Client: The target is a metallo-beta-lactamase domain-containing protein from unclassified Chloroflexota.

Target sequence: MEVLPNVHALRLRGAQAYLIVEDELTLVDAGHRGSGQIVASYLRRLGRRMDELTRIVCTHGHPDHIGGAHEIAAASGAQVFLHPADNERLRIKLRDVISNPSPGPIVAFLTRPPTDPRPLADGDVLPVLDGLRVVHTPGHTPGSVCLHSPSRRFVIVGDLLQRARGHVTLPNYFFTDDMSLARRSIGRLAELDVDTILFSHYPPCREQARDALRQLAS

Starting minibinder: MDPESEFEKVAEIYAEVIRLAKSGKVGKKKEKELAKEIFEDFSDDPVLGDFYEILLQIIDEVYKMQKS

Here is the predicted structure of the unmutated complex.
């Protein structure tokens, strides 16, 4: 569904991804493993081809955000981007699972993530919508990033924020590595001029988005 | 069906099957039969079908490691 001009929300397996539609296509997040068919089906409805998808930009390395990236990249030729502080999440091995068999590592192992993503760095500007700025916002994971469009006044926040009954709130406590660090990252995010917050698991925040961030950061 | 719930259920099955294999009380062939019965309910999803095949490989690997 087109949620902003040129920005489409796709309900993938486990999380929403955002497709940015220009001459080239950019996908932000990739869902769980098996999400490739959903992306392909959506592109067909737009009259676009998979080989027009050139970038897959992952907000962080959790399975519901990077899990489809390998298969989508294989079908499209797209480059996968991830902040390198999450590269350790790509390296869960069979022996790690066998020695400590718990659900988290097992899901990570089953993801089959990309082996060599291109690095994102704080302050990088992607050639998308006249500049899509990478903001390193660690806490949910060490490599969590937000993507800010100054010209279109939106931010894609991954799992840094939740939205409950219309209220923007802190990340999920049980799935967040360092809540204290996440709070500081929210403080950095609150300095941005944005009209719209785009989430991974919730409807967009379109009203008083900047005020909501500043209030949460205080 | 909630995909997050399905993946969590699969991961819990994996954890229990691996722990059982590490105990050595059942044996490799019997454990693969139990895994097959558990996964019959999920066989309609191609992604979950892949997870079943990977679990069979994990069972093999656990029993191999116990002989070294």
């Amino acid at each position: 569904m087109e949620v902003l001009p040129n920005v489409h929300a796709l309900r993938l397996r486990g999380a929403q991804a955002y497709l940015i539609v220009e001459d080239e296509l950019t996908l932000v997040d990739a869902g769980h493993r098996g999400s490739g068919q959903i992306v392909a089906s959506y592109l067909r409805r737009l009259g676009r081809r998979m080989d027009e998808l050139t970038r897959i930009v992952c907000t962080h390395g959790h399975p519901d955000h990077i899990g489809g990236a390998h298969e989508i990249a294989a079908a499209s030729g797209a480059q996968v981007f991830l902040h390198p502080a999450d590269n350790e999440r790509l390296r869960i091995k069979l022996r790690d699972v066998i020695s400590n068999p718990s659900p988290g590592p097992i899901v990570a192992f089953l993801t089959r993530p990309p082996t060599d993503p291109r690095p994102l760095a704080d302050g990088d500007v992607l050639p998308v919508l006249d500049g899509l700025r990478v903001v390193h916002t660690p806490g949910h994971t060490p490599g969590s990033v937000c993507l800010h469009s100054p010209s279109r006044r939106f931010v894609i926040v991954g799992d840094l924020l939740q939205r409950a009954r219309g209220h923007v709130t802190l990340p999920n406590y049980f799935f967040t590595d360092d809540m204290s660090l996440a709070r500081r990252s929210i403080g950095r995010l609150a300095e941005l001029d944005v009209d719209t917050i785009l989430f991974s698991h919730y409807p967009p925040c379109r009203e008083q988005a900047r005020d909501a961030l500043r209030q949460l950061a205080s | 069906m909630d995909p997050e719930s399905e993946f969590e259920k699969v991961a819990e099955i994996y954890a229990e099957v691996i722990r059982l294999a590490k105990s050595g009380k059942v044996g490799k062939k019997k454990e693969k039969e139990l895994a097959k019965e558990i996964f019959e309910d999920f066989s309609d999803d191609p992604v979950l079908g892949d997870f079943y095949e990977i679990l069979l490989q994990i069972i093999d690997e656990v029993y191999k490691m116990q002989k070294s």

Consultant: Every structure and outcome here comes from a computer prediction, with nothing measured in a lab.

Client: The first candidate has A11R in the binder's first helix and F51I in its third. What happens?

Consultant: Predicted affinity falls sharply. A11 sits against the target's P103 and I106, and F51 against its R33 and L110. The candidate cannot be placed reliably, so its contacts are unknown, but arginine may be too bulky for alanine's nonpolar spot.

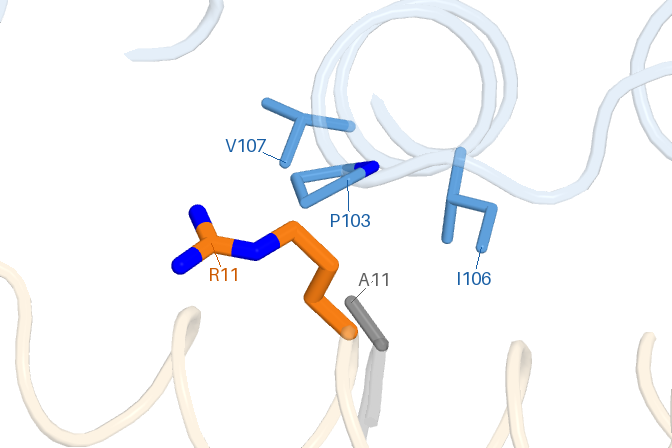
A11R near target P103, I106 and V107, with the old side chain gray, the new orange and target residues blue. Here and below, any dashes link polar atoms that lie close in one sampled model; only those that persist from model to model count as bonds in the text.

Client: What about E4G, in the opening loop, with F7P?

Consultant: This is expected to be a much weaker binder. E4 hydrogen-bonds to target H32, which F7 also touches. No dependable complex emerges; plausibly, losing both side chains and putting proline in the first helix unsettles this end.

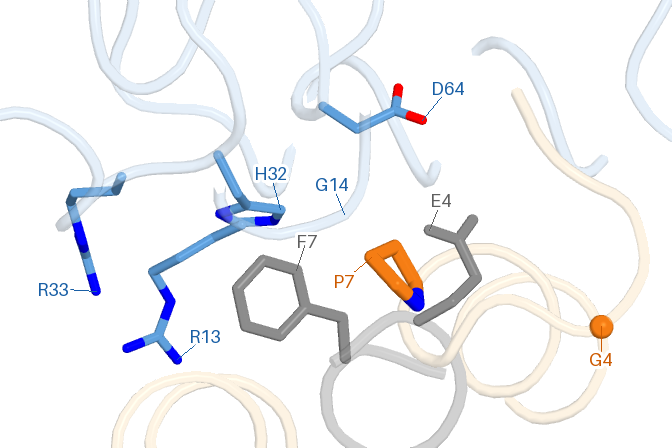
F7P and E4G by target R13, H32 and R33.

Client: And D45Y with D50K?

Consultant: Predicted binding is greatly reduced. Binder D45, in a loop, and D50, in the third helix, form salt bridges with target R13 and R33. The new arrangement is uncertain, but both negative charges are gone, and lysine could repel R33.

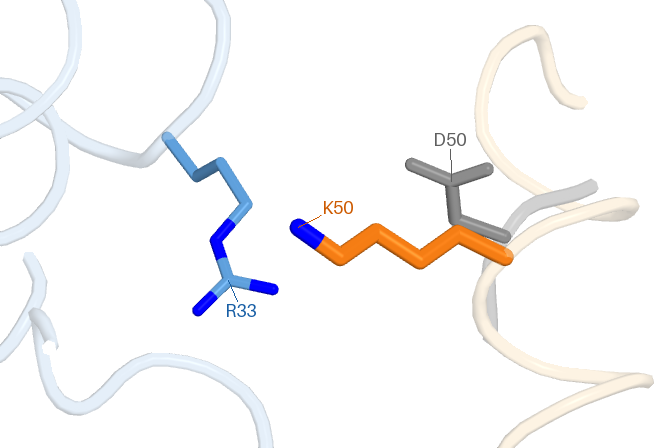
D50K beside target R33.

Client: How do K22Y and I54M fare?

Consultant: The candidate is predicted to bind more weakly. In the first helix, K22 hydrogen-bonds to the target backbone at I98 and S99; in the third, I54 rests on target L110. Without a trustworthy placement, I cannot say which change matters.

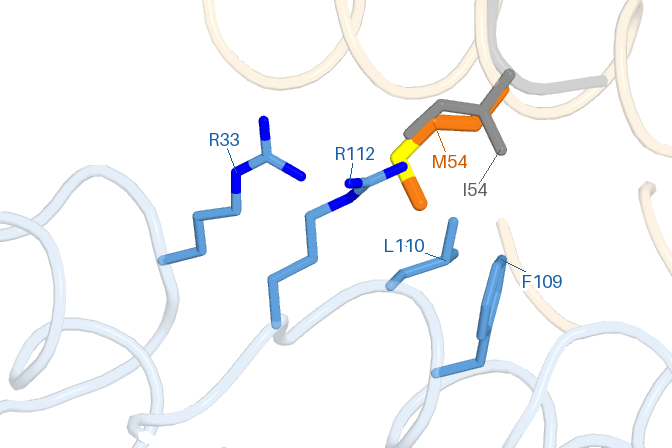
I54M near target F109 and L110.

Client: What do E4N and E8W do?

Consultant: Predicted affinity rises sharply, and this becomes the reference. E8, in the first helix, has no lasting contact, whereas W8 nestles against target P103, G104, F174 and F175, a surface suited to a broad aromatic ring. N4 gives up the H32 hydrogen bond but removes a negative charge near target D64. Binder M1 also gains contact with target H62, P63 and D64. Either mutation could contribute.

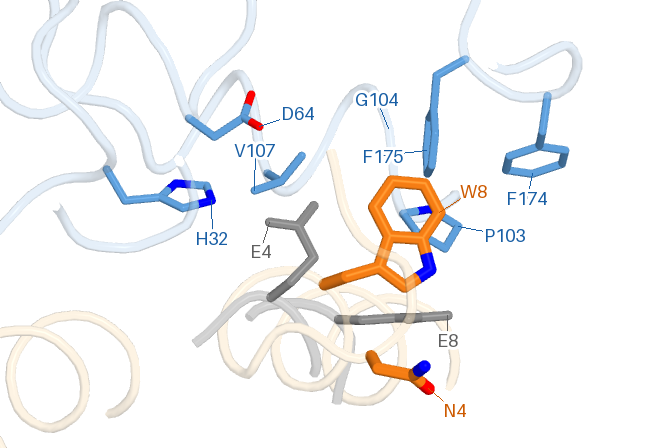
E8W and E4N with target H32, D64, P103, F174 and F175.

Client: Next, Y14F and S23T, both in the first helix?

Consultant: Predicted binding is improved, so the reference takes both. F14 keeps tyrosine's contacts with target I106 and L110, and dropping the hydroxyl may suit those greasy neighbours. Neither serine nor threonine at 23 holds on to the target. The gain comes despite losing binder D50's salt bridge to R33.

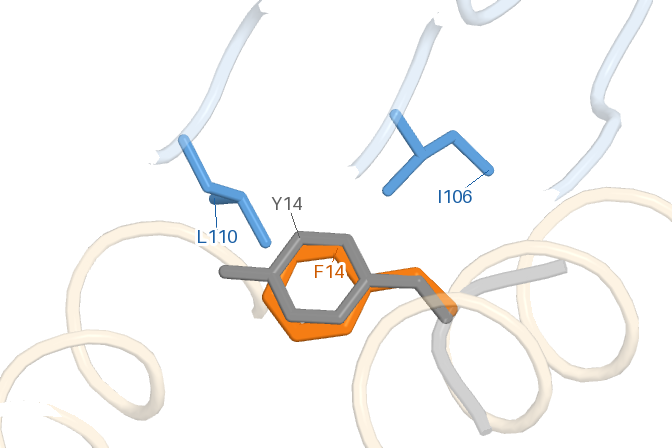
Y14F beside target I106 and L110.

Client: And I18V with R19K, in the same helix?

Consultant: That is expected to be a weaker binder, although D50's bridge returns. V18 still meets target P101. K19 touches it too, but lacks arginine's hydrogen bond to its backbone, and binder A15 loses contact with it. The shorter side chains seem to hold this loop less well.

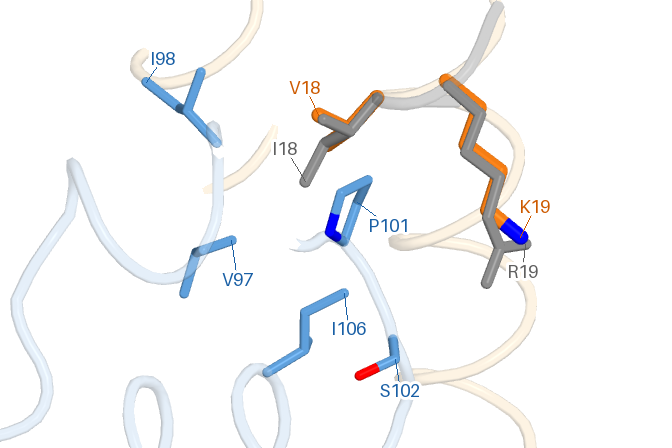
I18V and R19K around target P101.

Client: What about V47F and F51A, in the third helix?

Consultant: Predicted affinity falls. F47 keeps valine's contact with target R33 and reaches L110, while A51 loses both. D50's bridge reappears, and binder A11 parts from target V107. The relocated ring apparently does not make up for what is lost.

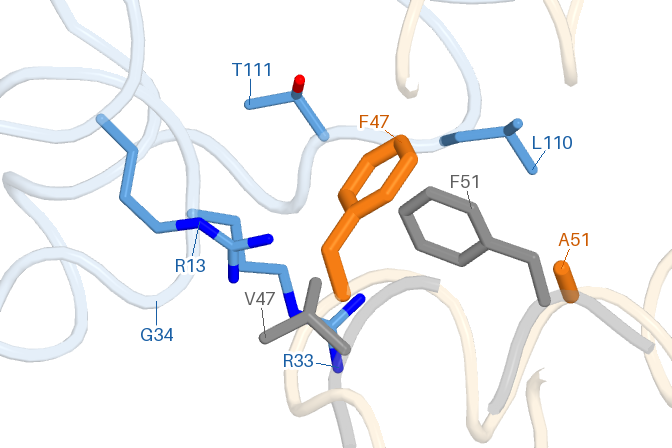
V47F and F51A near target R33 and L110.

Client: How about M1Q, at the binder's tip, with A11V?

Consultant: It is predicted to bind far more weakly. M1 lies against target H62, P63, D64 and F175, its backbone hydrogen-bonded to D64; polar Q1 keeps none of this. V11 retains alanine's partners, P103, I106 and V107, but binder W8 loses P103 and F7 trades R13 for V107 and L110. Valine's extra bulk may shift the helix.

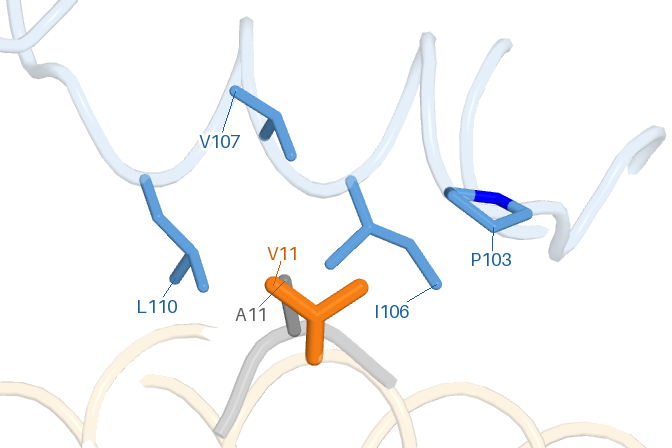
A11V against target P103, I106 and V107.

Client: And A11V paired with F7Y?

Consultant: Predicted binding is again greatly reduced. Y7 keeps target H32 but loses R13. V11 has the same partners as alanine, while binder M1 lets go of D64 and W8 of G104. Crowding at 11 would fit, though the added hydroxyl could also be costly.

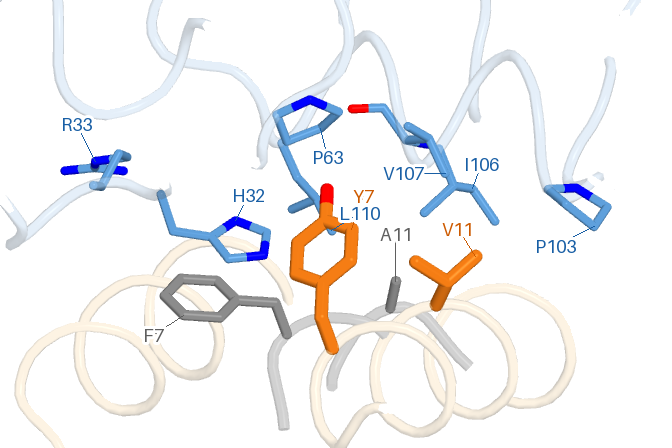
A11V and F7Y with target H32, P103, I106 and V107.

Client: What comes of F7L and I54V?

Consultant: Predicted affinity drops steeply. L7 stays on target H32 but exchanges R13 for V107, which binder A11 no longer touches. V54 still reaches L110. Both replacements are smaller, and leucine lacks a flat ring to lay against histidine and arginine, which may loosen the fit.

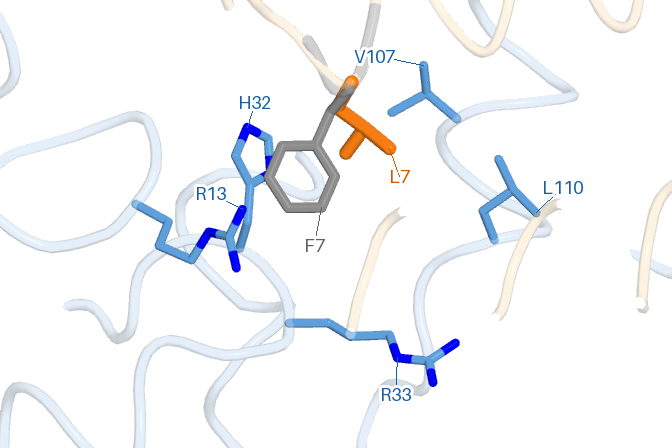
F7L near target R13, H32 and V107.

Client: And K22I with D45E?

Consultant: This is expected to be a far weaker binder. E45 preserves the salt bridge to target R13. I22 touches I98, but its hydrocarbon side chain cannot make lysine's hydrogen bonds to the I98 and S99 backbone. Binder A15, F51 and E61 shed contacts too. I suspect position 22, though neither mutation appears alone.

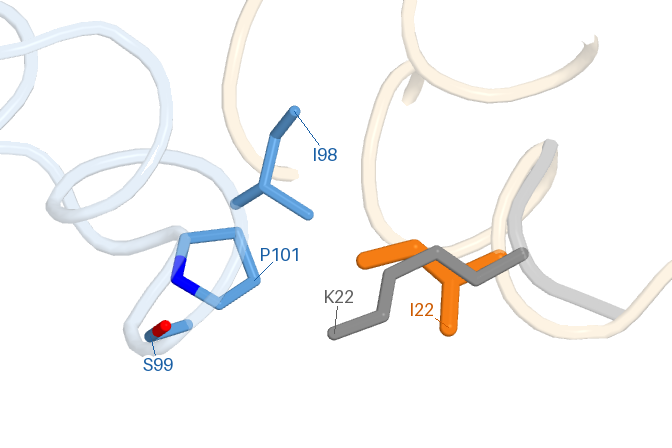
K22I beside target I98 and S99.

Client: What about F7N and A11M?

Consultant: The candidate is predicted to bind much more weakly, and where it would sit is unclear. Asparagine removes the ring that meets target R13 and H32, while methionine probably overfills the space by P103, I106 and V107.

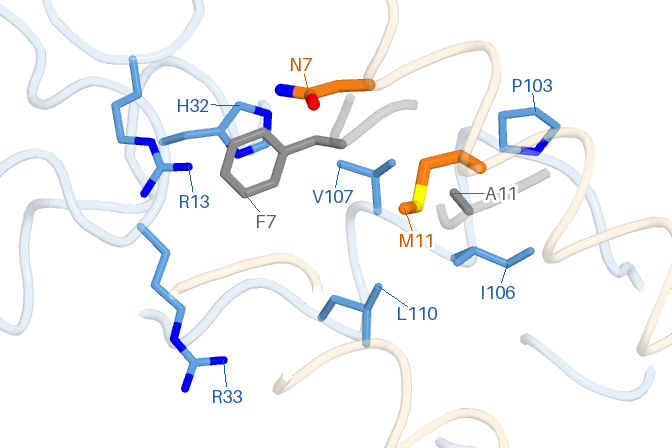
A11M and F7N near target R13, H32, P103 and I106.

Client: How do S5D, in the opening loop, and F51D fare?

Consultant: Predicted affinity rises, making this the new reference. S5 has no persistent partner, but D5 hydrogen-bonds to target H32, despite the nearby negative D64. D51 swaps phenylalanine's contacts with R33 and L110 for a salt bridge to R33. Binder F7 also gains R33, while M1 loses H62. The new polar pairings plausibly outweigh the losses, though their shares cannot be separated.

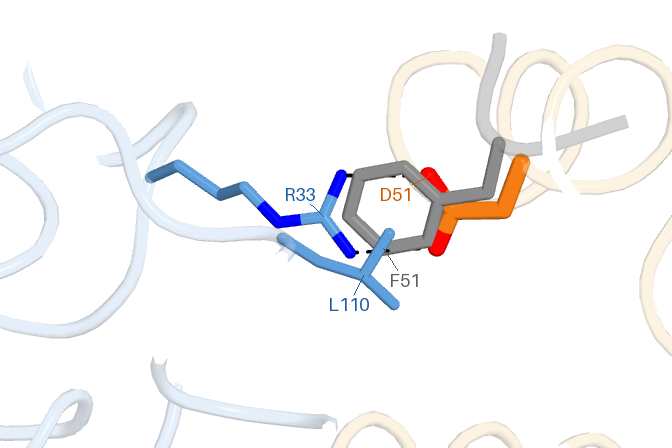
F51D near target R33 and L110.

Client: And D2S with A11G?

Consultant: Predicted binding is essentially unchanged, so the reference stays. Loop position 2 only grazes target F175 either way. G11 merely brushes P103, I106 and V107, where alanine sits snugly, suggesting that staying small matters more here than making contact.

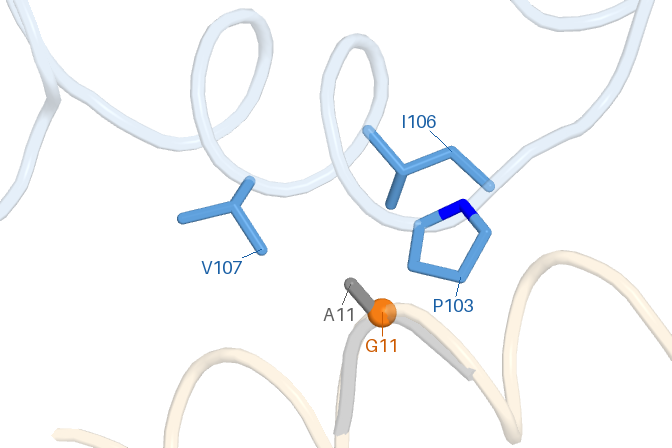
A11G by target P103, I106 and V107.

Client: Which design comes out best, and what does this target want?

Consultant: The best carries E4N, S5D, E8W, Y14F, S23T and F51D. It has a confidently modelled interface and is expected to be a much stronger binder than the start.

Final sequence: MDPNDEFWKVAEIFAEVIRLAKTGKVGKKKEKELAKEIFEDFSDDPVLGDDYEILLQIIDEVYKMQKS

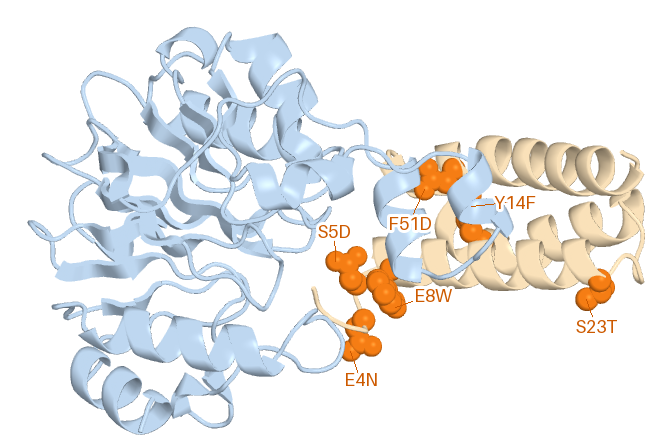
The final complex, target pale blue and binder pale orange, with side chains changed from the start as orange spheres.

The predictions favor aromatic rings along the binder's first helix: F7 against target R13, H32 and R33, W8 against P103, G104, F174 and F175, and F14 against I106 and L110. Between them, position 11 should be alanine or glycine. Nonpolar M1 lies by target P63 and F175, I18 by P101, and I54, I58, V62 and M65 cover L110, L94 and I98.

They also favor acidic side chains at binder 6 and 45 for target R13, at 51 for R33 and at 5 for H32, with R19 and K22 donating hydrogen bonds to the target backbone at P101, I98 and S99.

Because mutations come in pairs, individual blame remains an inference. Still, the predictions argue against enlarging position 11, replacing M1, F7, R19 or K22, shortening I18 or I54, and stripping away the acids that face the target's arginines.